Client: My target is a DUF4351 domain-containing protein from Cyanophyceae: MQYLTSFERRARQEGIEQGIEQGIEQGIEQGVRRGKIELVRQLLSERLGSIDAQRQSRLDQLSSSQLDALARQLFQFQSLDDLDDWLDSLDS

The starting design is a 66-residue minibinder: MSSSEEKRKILRALAKRADRLYAEIQEAARELIEKRPYTEEDVIEVLKKLDEQGEKFERALRELMR

This is the structural model for those sequences.
Amino acid sequence: MQYLTSFERRARQEGIEQGIEQGIEQGIEQGVRRGKIELVRQLLSERLGSIDAQRQSRLDQLSSSQLDALARQLFQFQSLDDLDDWLDSLDS
Amino acid sequence: MSSSEEKRKILRALAKRADRLYAEIQEAARELIEKRPYTEEDVIEVLKKLDEQGEKFERALRELMR
Repeated sequence: MQYLTSFERRARQEGIEQGIEQGIEQGIEQGVRRGKIELVRQLLSERLGSIDAQRQSRLDQLSSSQLDALARQLFQFQSLDDLDDWLDSLDS
Repeated sequence: MSSSEEKRKILRALAKRADRLYAEIQEAARELIEKRPYTEEDVIEVLKKLDEQGEKFERALRELMR
């Protein structure tokens, strides 16, 4: 029969609390990012036309800082092809 | 009831507030587009407010977990 040592119990408990804390921090970060995605998508759609599922999926992959950069660039886009080119430039 | 359970309850409440924040941002973006022509600065202001609210929330979380 195995026993958990005092050290093992404390490590397990600390891991649960760290997991909850990290989950909330990740949830806040993801929510900020999701909010930025929604804003940028609406602006792109208003200026350039509806965003299809493929482009939406690519936008969903962007970091918060990449979304900030996109928000500054989209005012120079003349078409969704420019969006595609900008997104393609990130893959390198 | 353990201290860990109380922390989980408070952390869930903070997560719900974060969800409400994002709903508010969606509404703000909608209002911006509907009311008048918007500029790059208008959009960047909204992005800054979102970042500021996230930082304020993260700070509150860290204070709670001290």

How does it sit?

Consultant: All structures and outcomes here are computed, with no affinity measurements behind them. The binder lays two helices along a helical stretch of the target. At one end, binder Leu11, Phe57 and Leu61 cover a hydrophobic stripe of target Ile20, Ile24 and Ile28. In the middle, binder Leu47 rests against target Lys36 and Leu39, while binder Asp51 forms a salt bridge with that lysine. At the other end, binder Ile33, Tyr38 and Val43 gather around target Leu43, the last two also reaching target Phe75.

Client: What does L47V+L61A do?

Consultant: Predicted affinity is lower, and the binder has no reliable placement. Binder Leu47 meets target Lys36 and Leu39 in the parent sequence, and binder Leu61 meets target Ile24 and Glu25. Shortening both probably loosens the packing, though their effects cannot be separated.

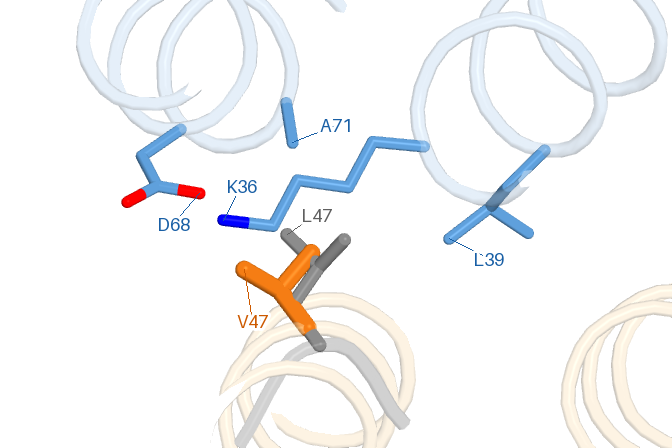
L47V is shown near target Lys36, Leu39, Asp68 and Ala71, with the old side chain gray, the new one orange and target residues blue. Here and below, any dashes link polar atoms that lie close in one sampled model; the text follows the consensus of the predictions, so the two can differ.

Client: And I25T+I33K+Y38F+E40F?

Consultant: This design is less likely to bind, by the model, and its pose is uncertain. Polar side chains replace binder Ile25, over target Gly35, and binder Ile33, against target Leu43. Lost hydrophobic contact may be responsible, but the mutations beside target Phe75 could also contribute.

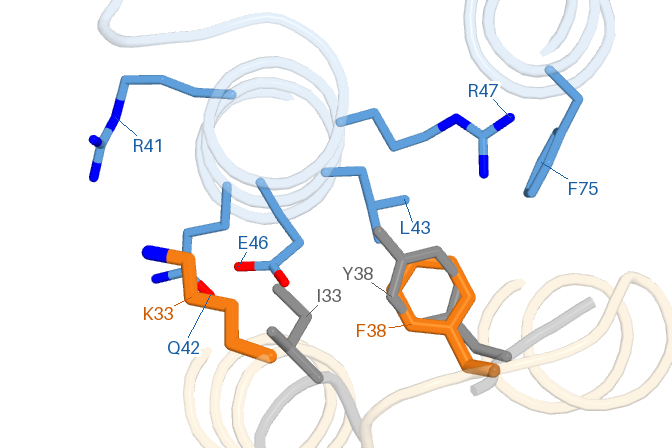
Y38F and I33K are overlaid on the parent pose near target Gln42, Leu43, Glu46 and Phe75.

Client: What about S4T+Y22H+Q26K+V43S?

Consultant: The set is predicted to be deleterious, leaving no dependable pose. Binder Val43 normally nestles against target Leu43 and Phe75, an oily setting that should suit serine poorly. Binder Ser4's hydrogen bond to target Glu17 and binder Tyr22's contact with target Gly31 may also be disturbed.

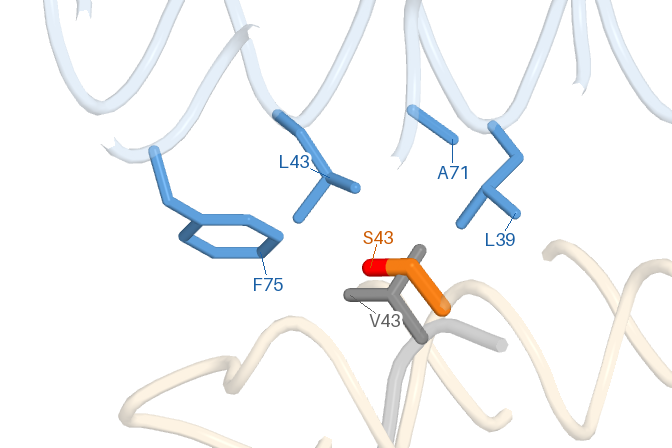
V43S is shown with target Leu39, Leu43, Ala71 and Phe75.

Client: How does I33V+E40D fare?

Consultant: It has lower predicted affinity, and the model cannot place it confidently. Each side chain loses a carbon, so binder residue 33 may fall short of target Gln42, Leu43 and Glu46, or binder residue 40 may fit target Phe75 less well.

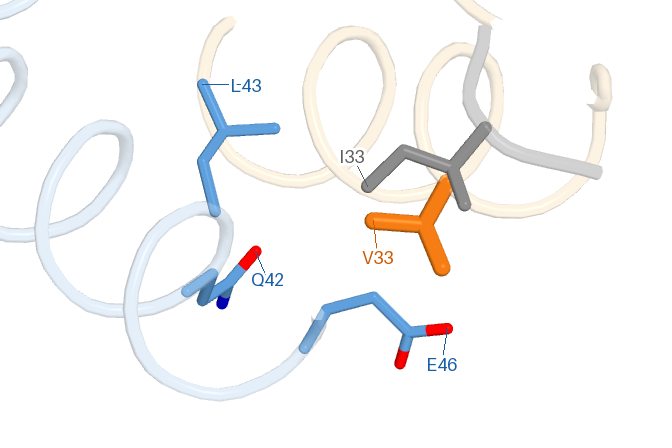
I33V is shown beside target Gln42, Leu43 and Glu46.

Client: What about Y22E+I33F?

Consultant: Predicted affinity is higher, and this becomes the parent sequence. Binder residue 22 shifts its contact from target Gly31 to Arg34, whose charge complements glutamate. Binder Phe33 keeps target Gln42 and Leu43 and trades Glu46 for Leu39, plausibly a better partner for a hydrophobic ring. Either mutation could account for the gain.

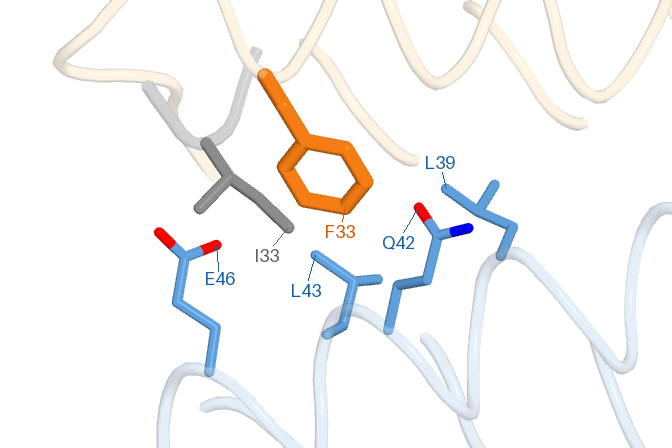
I33F is shown with target Leu39, Gln42, Leu43 and Glu46.

Client: And E22D+F33H?

Consultant: Predicted affinity is far lower, with no trustworthy pose. Aspartate keeps the charge of binder Glu22 but has less reach toward target Arg34. Histidine keeps a ring at binder position 33, but a smaller, more polar one that probably suits target Leu39 and Leu43 less.

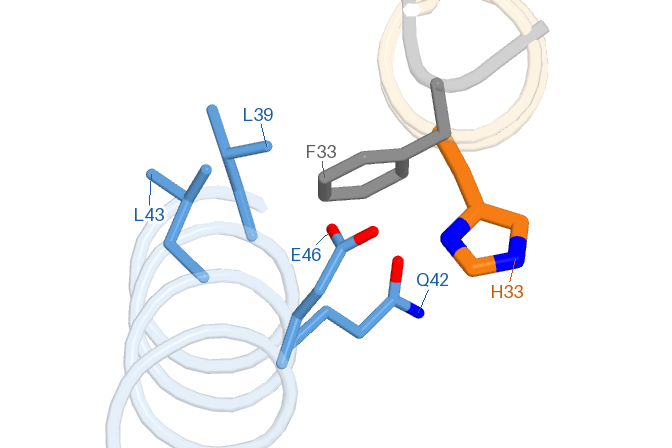
F33H is overlaid on the parent pose beside target Leu39, Gln42, Leu43 and Glu46.

Client: What happens with E40L+I44L?

Consultant: The pair is predicted to be about neutral, so the parent sequence stays. Binder residue 40 still lies against target Phe75, and binder residue 44 against target Arg72. The leucines apparently add little to contacts that already exist.

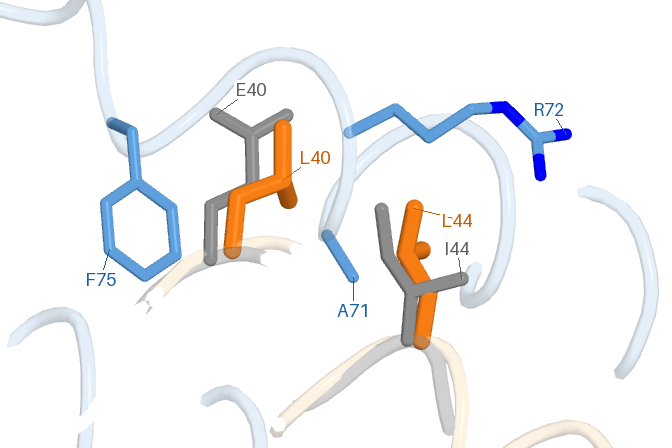
E40L and I44L are shown near target Ala71, Arg72 and Phe75.

Client: And F33T alone?

Consultant: That is predicted to be deleterious, and the pose becomes uncertain. As a single mutation, it shows that binder Phe33 itself matters to the model. Small, polar threonine presumably cannot cover target Leu39, Gln42 and Leu43 as the ring does.

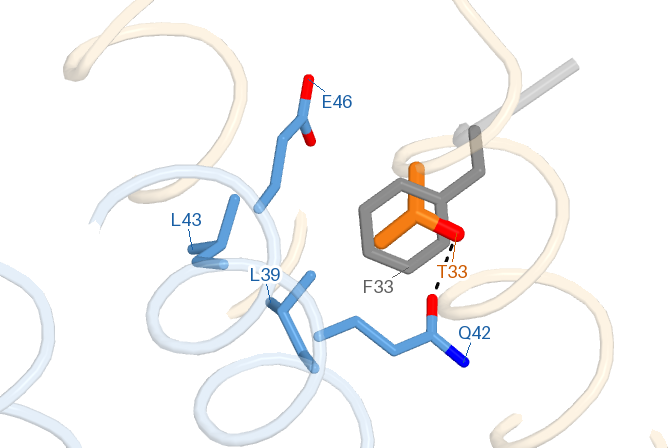
F33T is shown with target Leu39, Gln42, Leu43 and Glu46.

Client: What does Q26R+E40D give?

Consultant: Binding is less likely, by the model. Binder Gln26 rests on target Glu38, whereas arginine only grazes it despite their opposite charges. Binder Asp40 still contacts target Phase75, so the contacts explain the decline only partly.

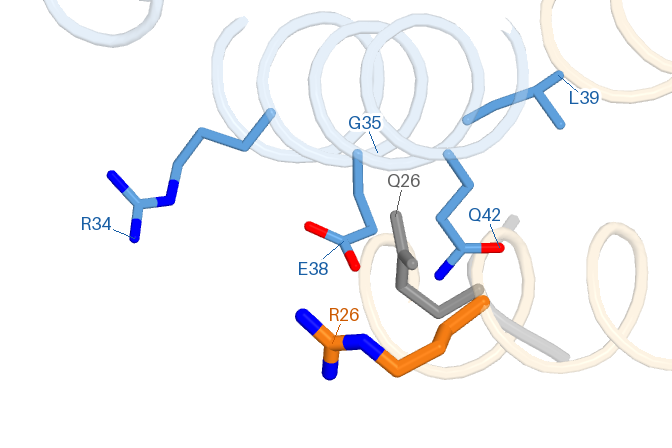
Q26R is shown near target Arg34, Glu38, Leu39 and Gln42.

Client: How about F33I+Y38R+G54P?

Consultant: This design has lower predicted affinity. Binder Ile33 loses the ring's contact with target Leu43. Binder Arg38 gives up tyrosine's hold on that leucine and its hydrogen bond to target Glu46. Binder Pro54 gains contact with target Ile28 and Val32, but proline may distort the second helix.

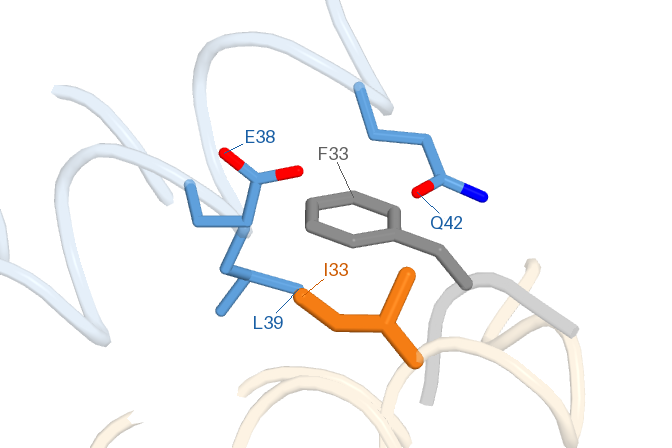
F33I is shown near target Glu38, Leu39 and Gln42, with the parent binder overlaid on the new pose.

Client: And F57L?

Consultant: It is predicted to be beneficial and is carried forward. Binder residue 57 touches target Ile28 both before and after, so the contacts do not explain the gain. Leucine may simply fit that spot more comfortably than a rigid ring.

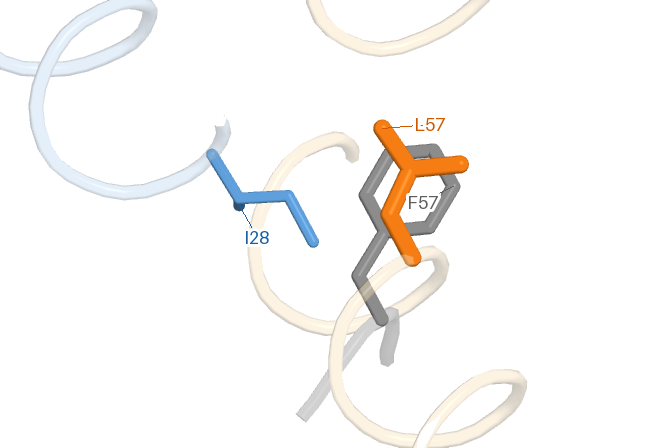
F57L is shown beside target Ile28.

Client: What about S4H+I44M+E58I?

Consultant: Predicted affinity is higher, making this the parent sequence. Binder Ile58 removes a negative charge near target Glu29 and lies against target Glu25 and Ile28, plausibly replacing repulsion with packing. Binder Met44 reaches target Ala71 as well as Arg72, and binder Arg62 gains a salt bridge to target Glu25. The gain comes despite binder residue 4 losing its hydrogen bond to target Glu17.

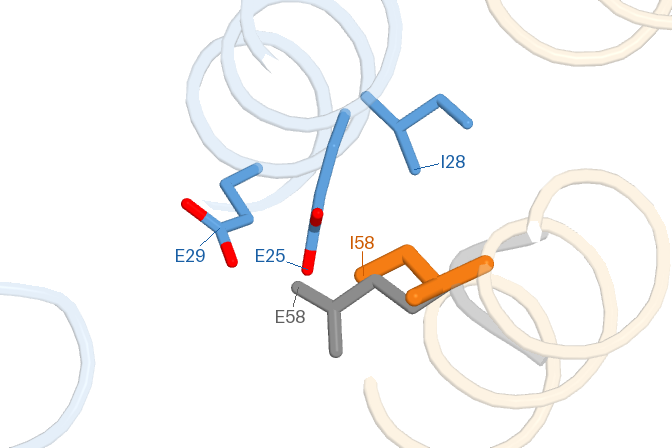
E58I is shown with target Glu25, Ile28 and Glu29.

Client: What does R8I+D19N+F33R+L47Q do?

Consultant: The design is far less likely to bind, by the model. Binder Arg33 keeps target Gln42 but loses Leu43 and Glu46, and binder Gln47 only brushes target Lys36 and Leu39. Making these hydrophobic positions polar probably outweighs binder Ile8's new contact with target Glu17. Binder residue 19 makes no lasting contact either way.

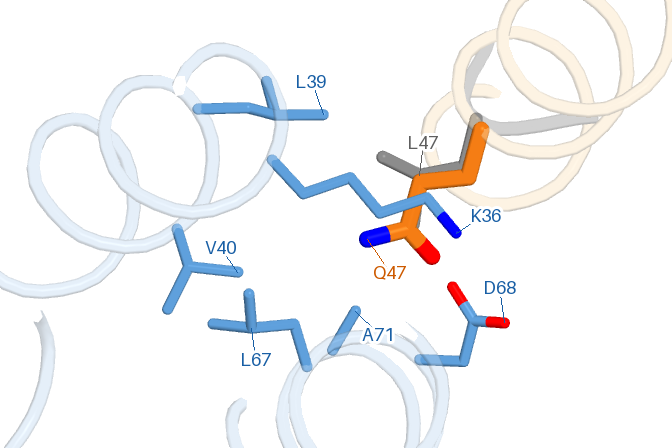
L47Q is shown among target Lys36, Leu39, Val40, Leu67, Asp68 and Ala71.

Client: And V46T+L50M?

Consultant: The pair is predicted to be beneficial, and both mutations are kept. Binder Leu50 touches target Val32 and Gly35 in the parent sequence, while methionine spans target Gly35, Lys36 and Leu39. Its flexible chain may follow this surface better. Binder Thr46, like the valine, only skims target Leu39, but its contribution cannot be excluded.

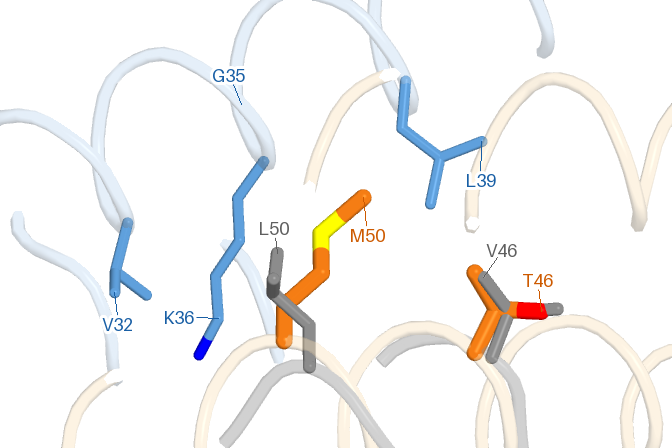
L50M and V46T are shown with target Val32, Gly35, Lys36 and Leu39.

Client: How does R12A+A29T+E40G+L64A fare?

Consultant: It is more likely to bind, by the model, and becomes the parent sequence. Binder Thr29 and Thr46 now settle against target Leu39, which may help, while binder Gly40 largely lets go of target Phe75. Binder positions 12 and 64 have no stable target contact before or after.

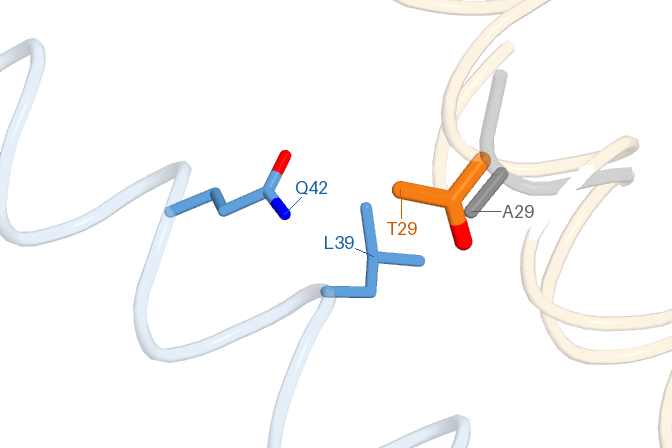
A29T is shown beside target Leu39 and Gln42.

Client: What about H4D+Y38E+L47D+L61V?

Consultant: Predicted affinity is much lower, and no reliable pose emerges. Binder His4 and Tyr38 hydrogen-bond to target Glu17 and Glu46 in the parent sequence, so acids there probably meet repulsion. Binder Asp47 would put charge against target Leu39, and binder Val61 has less reach toward target Ile24.

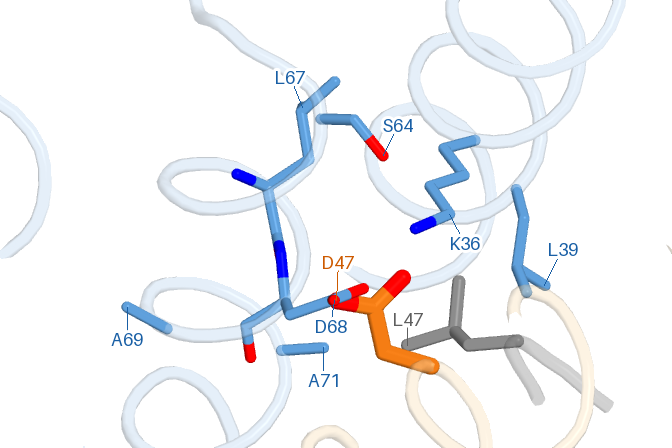
L47D is overlaid on the parent pose near target Lys36, Leu39, Asp68 and Ala71.

Client: And L14F+A60E?

Consultant: Predicted affinity is higher, so both are carried forward. Their own contacts do not explain it: binder residue 14 still only grazes target Ile24, and binder residue 60 stays off the interface. The effect may be indirect, since binder Leu11 gains contact with target Glu21, and binder Leu32 with target Leu39.

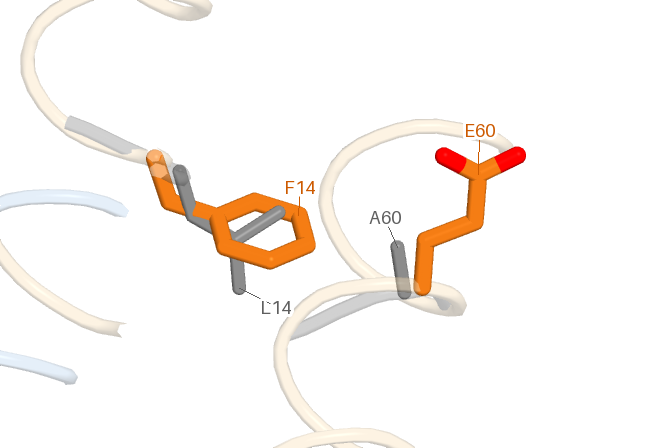
L14F and A60E are shown with no target residue close enough to draw.

Client: What does G40L do?

Consultant: Predicted affinity is essentially unchanged, and the parent sequence stays. Binder Leu40 restores contact with target Phase75, but binder Leu47 and Met50 both lose target Leu39, so the changes may cancel.

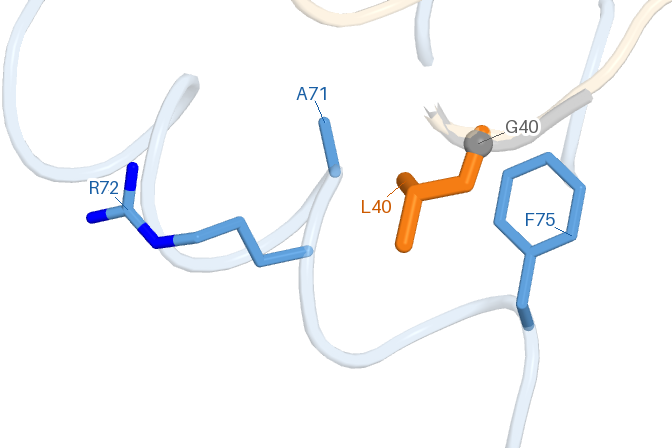
G40L is shown near target Ala71, Arg72 and Phe75.

Client: Which design is best overall?

Consultant: With a confidently modelled interface and far higher predicted affinity than the start, it is this one: MSSHEEKRKILAAFAKRADRLEAEIQEATRELFEKRPYTGEDVMETLKKMDEQGEKLIRELREAMR

It carries S4H+R12A+L14F+Y22E+A29T+I33F+E40G+I44M+V46T+L50M+F57L+E58I+A60E+L64A.

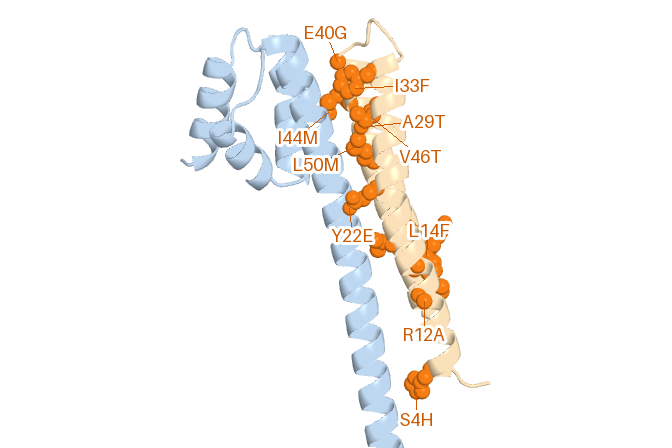
The final complex shows the target in pale blue and the binder in pale orange, with side chains that differ from the start as orange spheres.

Client: So what does this target want from a binder?

Consultant: The predictions favor hydrophobic cover along its helices. Around target Leu39 and Leu43, that means phenylalanine at binder position 33, supported by binder Tyr38, Val43, Leu47 and Met50. Along target Ile20, Ile24 and Ile28, it means aliphatic side chains such as binder Leu11, Leu57, Ile58 and Leu61. Single mutations support binder Phe33 over threonine and Leu57 over phenylalanine; the other preferences rest on contacts and combined mutations.

At the edges, the favored design pairs opposite charges: binder Glu22 with target Arg34, binder Arg36 with target Glu46, binder Asp51 with target Lys36, and binder Arg62 with target Glu25. Binder position 40 accepts glycine or leucine about equally, though both designs with aspartate there have lower predicted affinity.

The predictions argue against smaller or polar side chains at binder positions 33, 43 and 47, shortening binder Leu61, replacing binder Tyr38, and placing acids opposite the target's glutamates.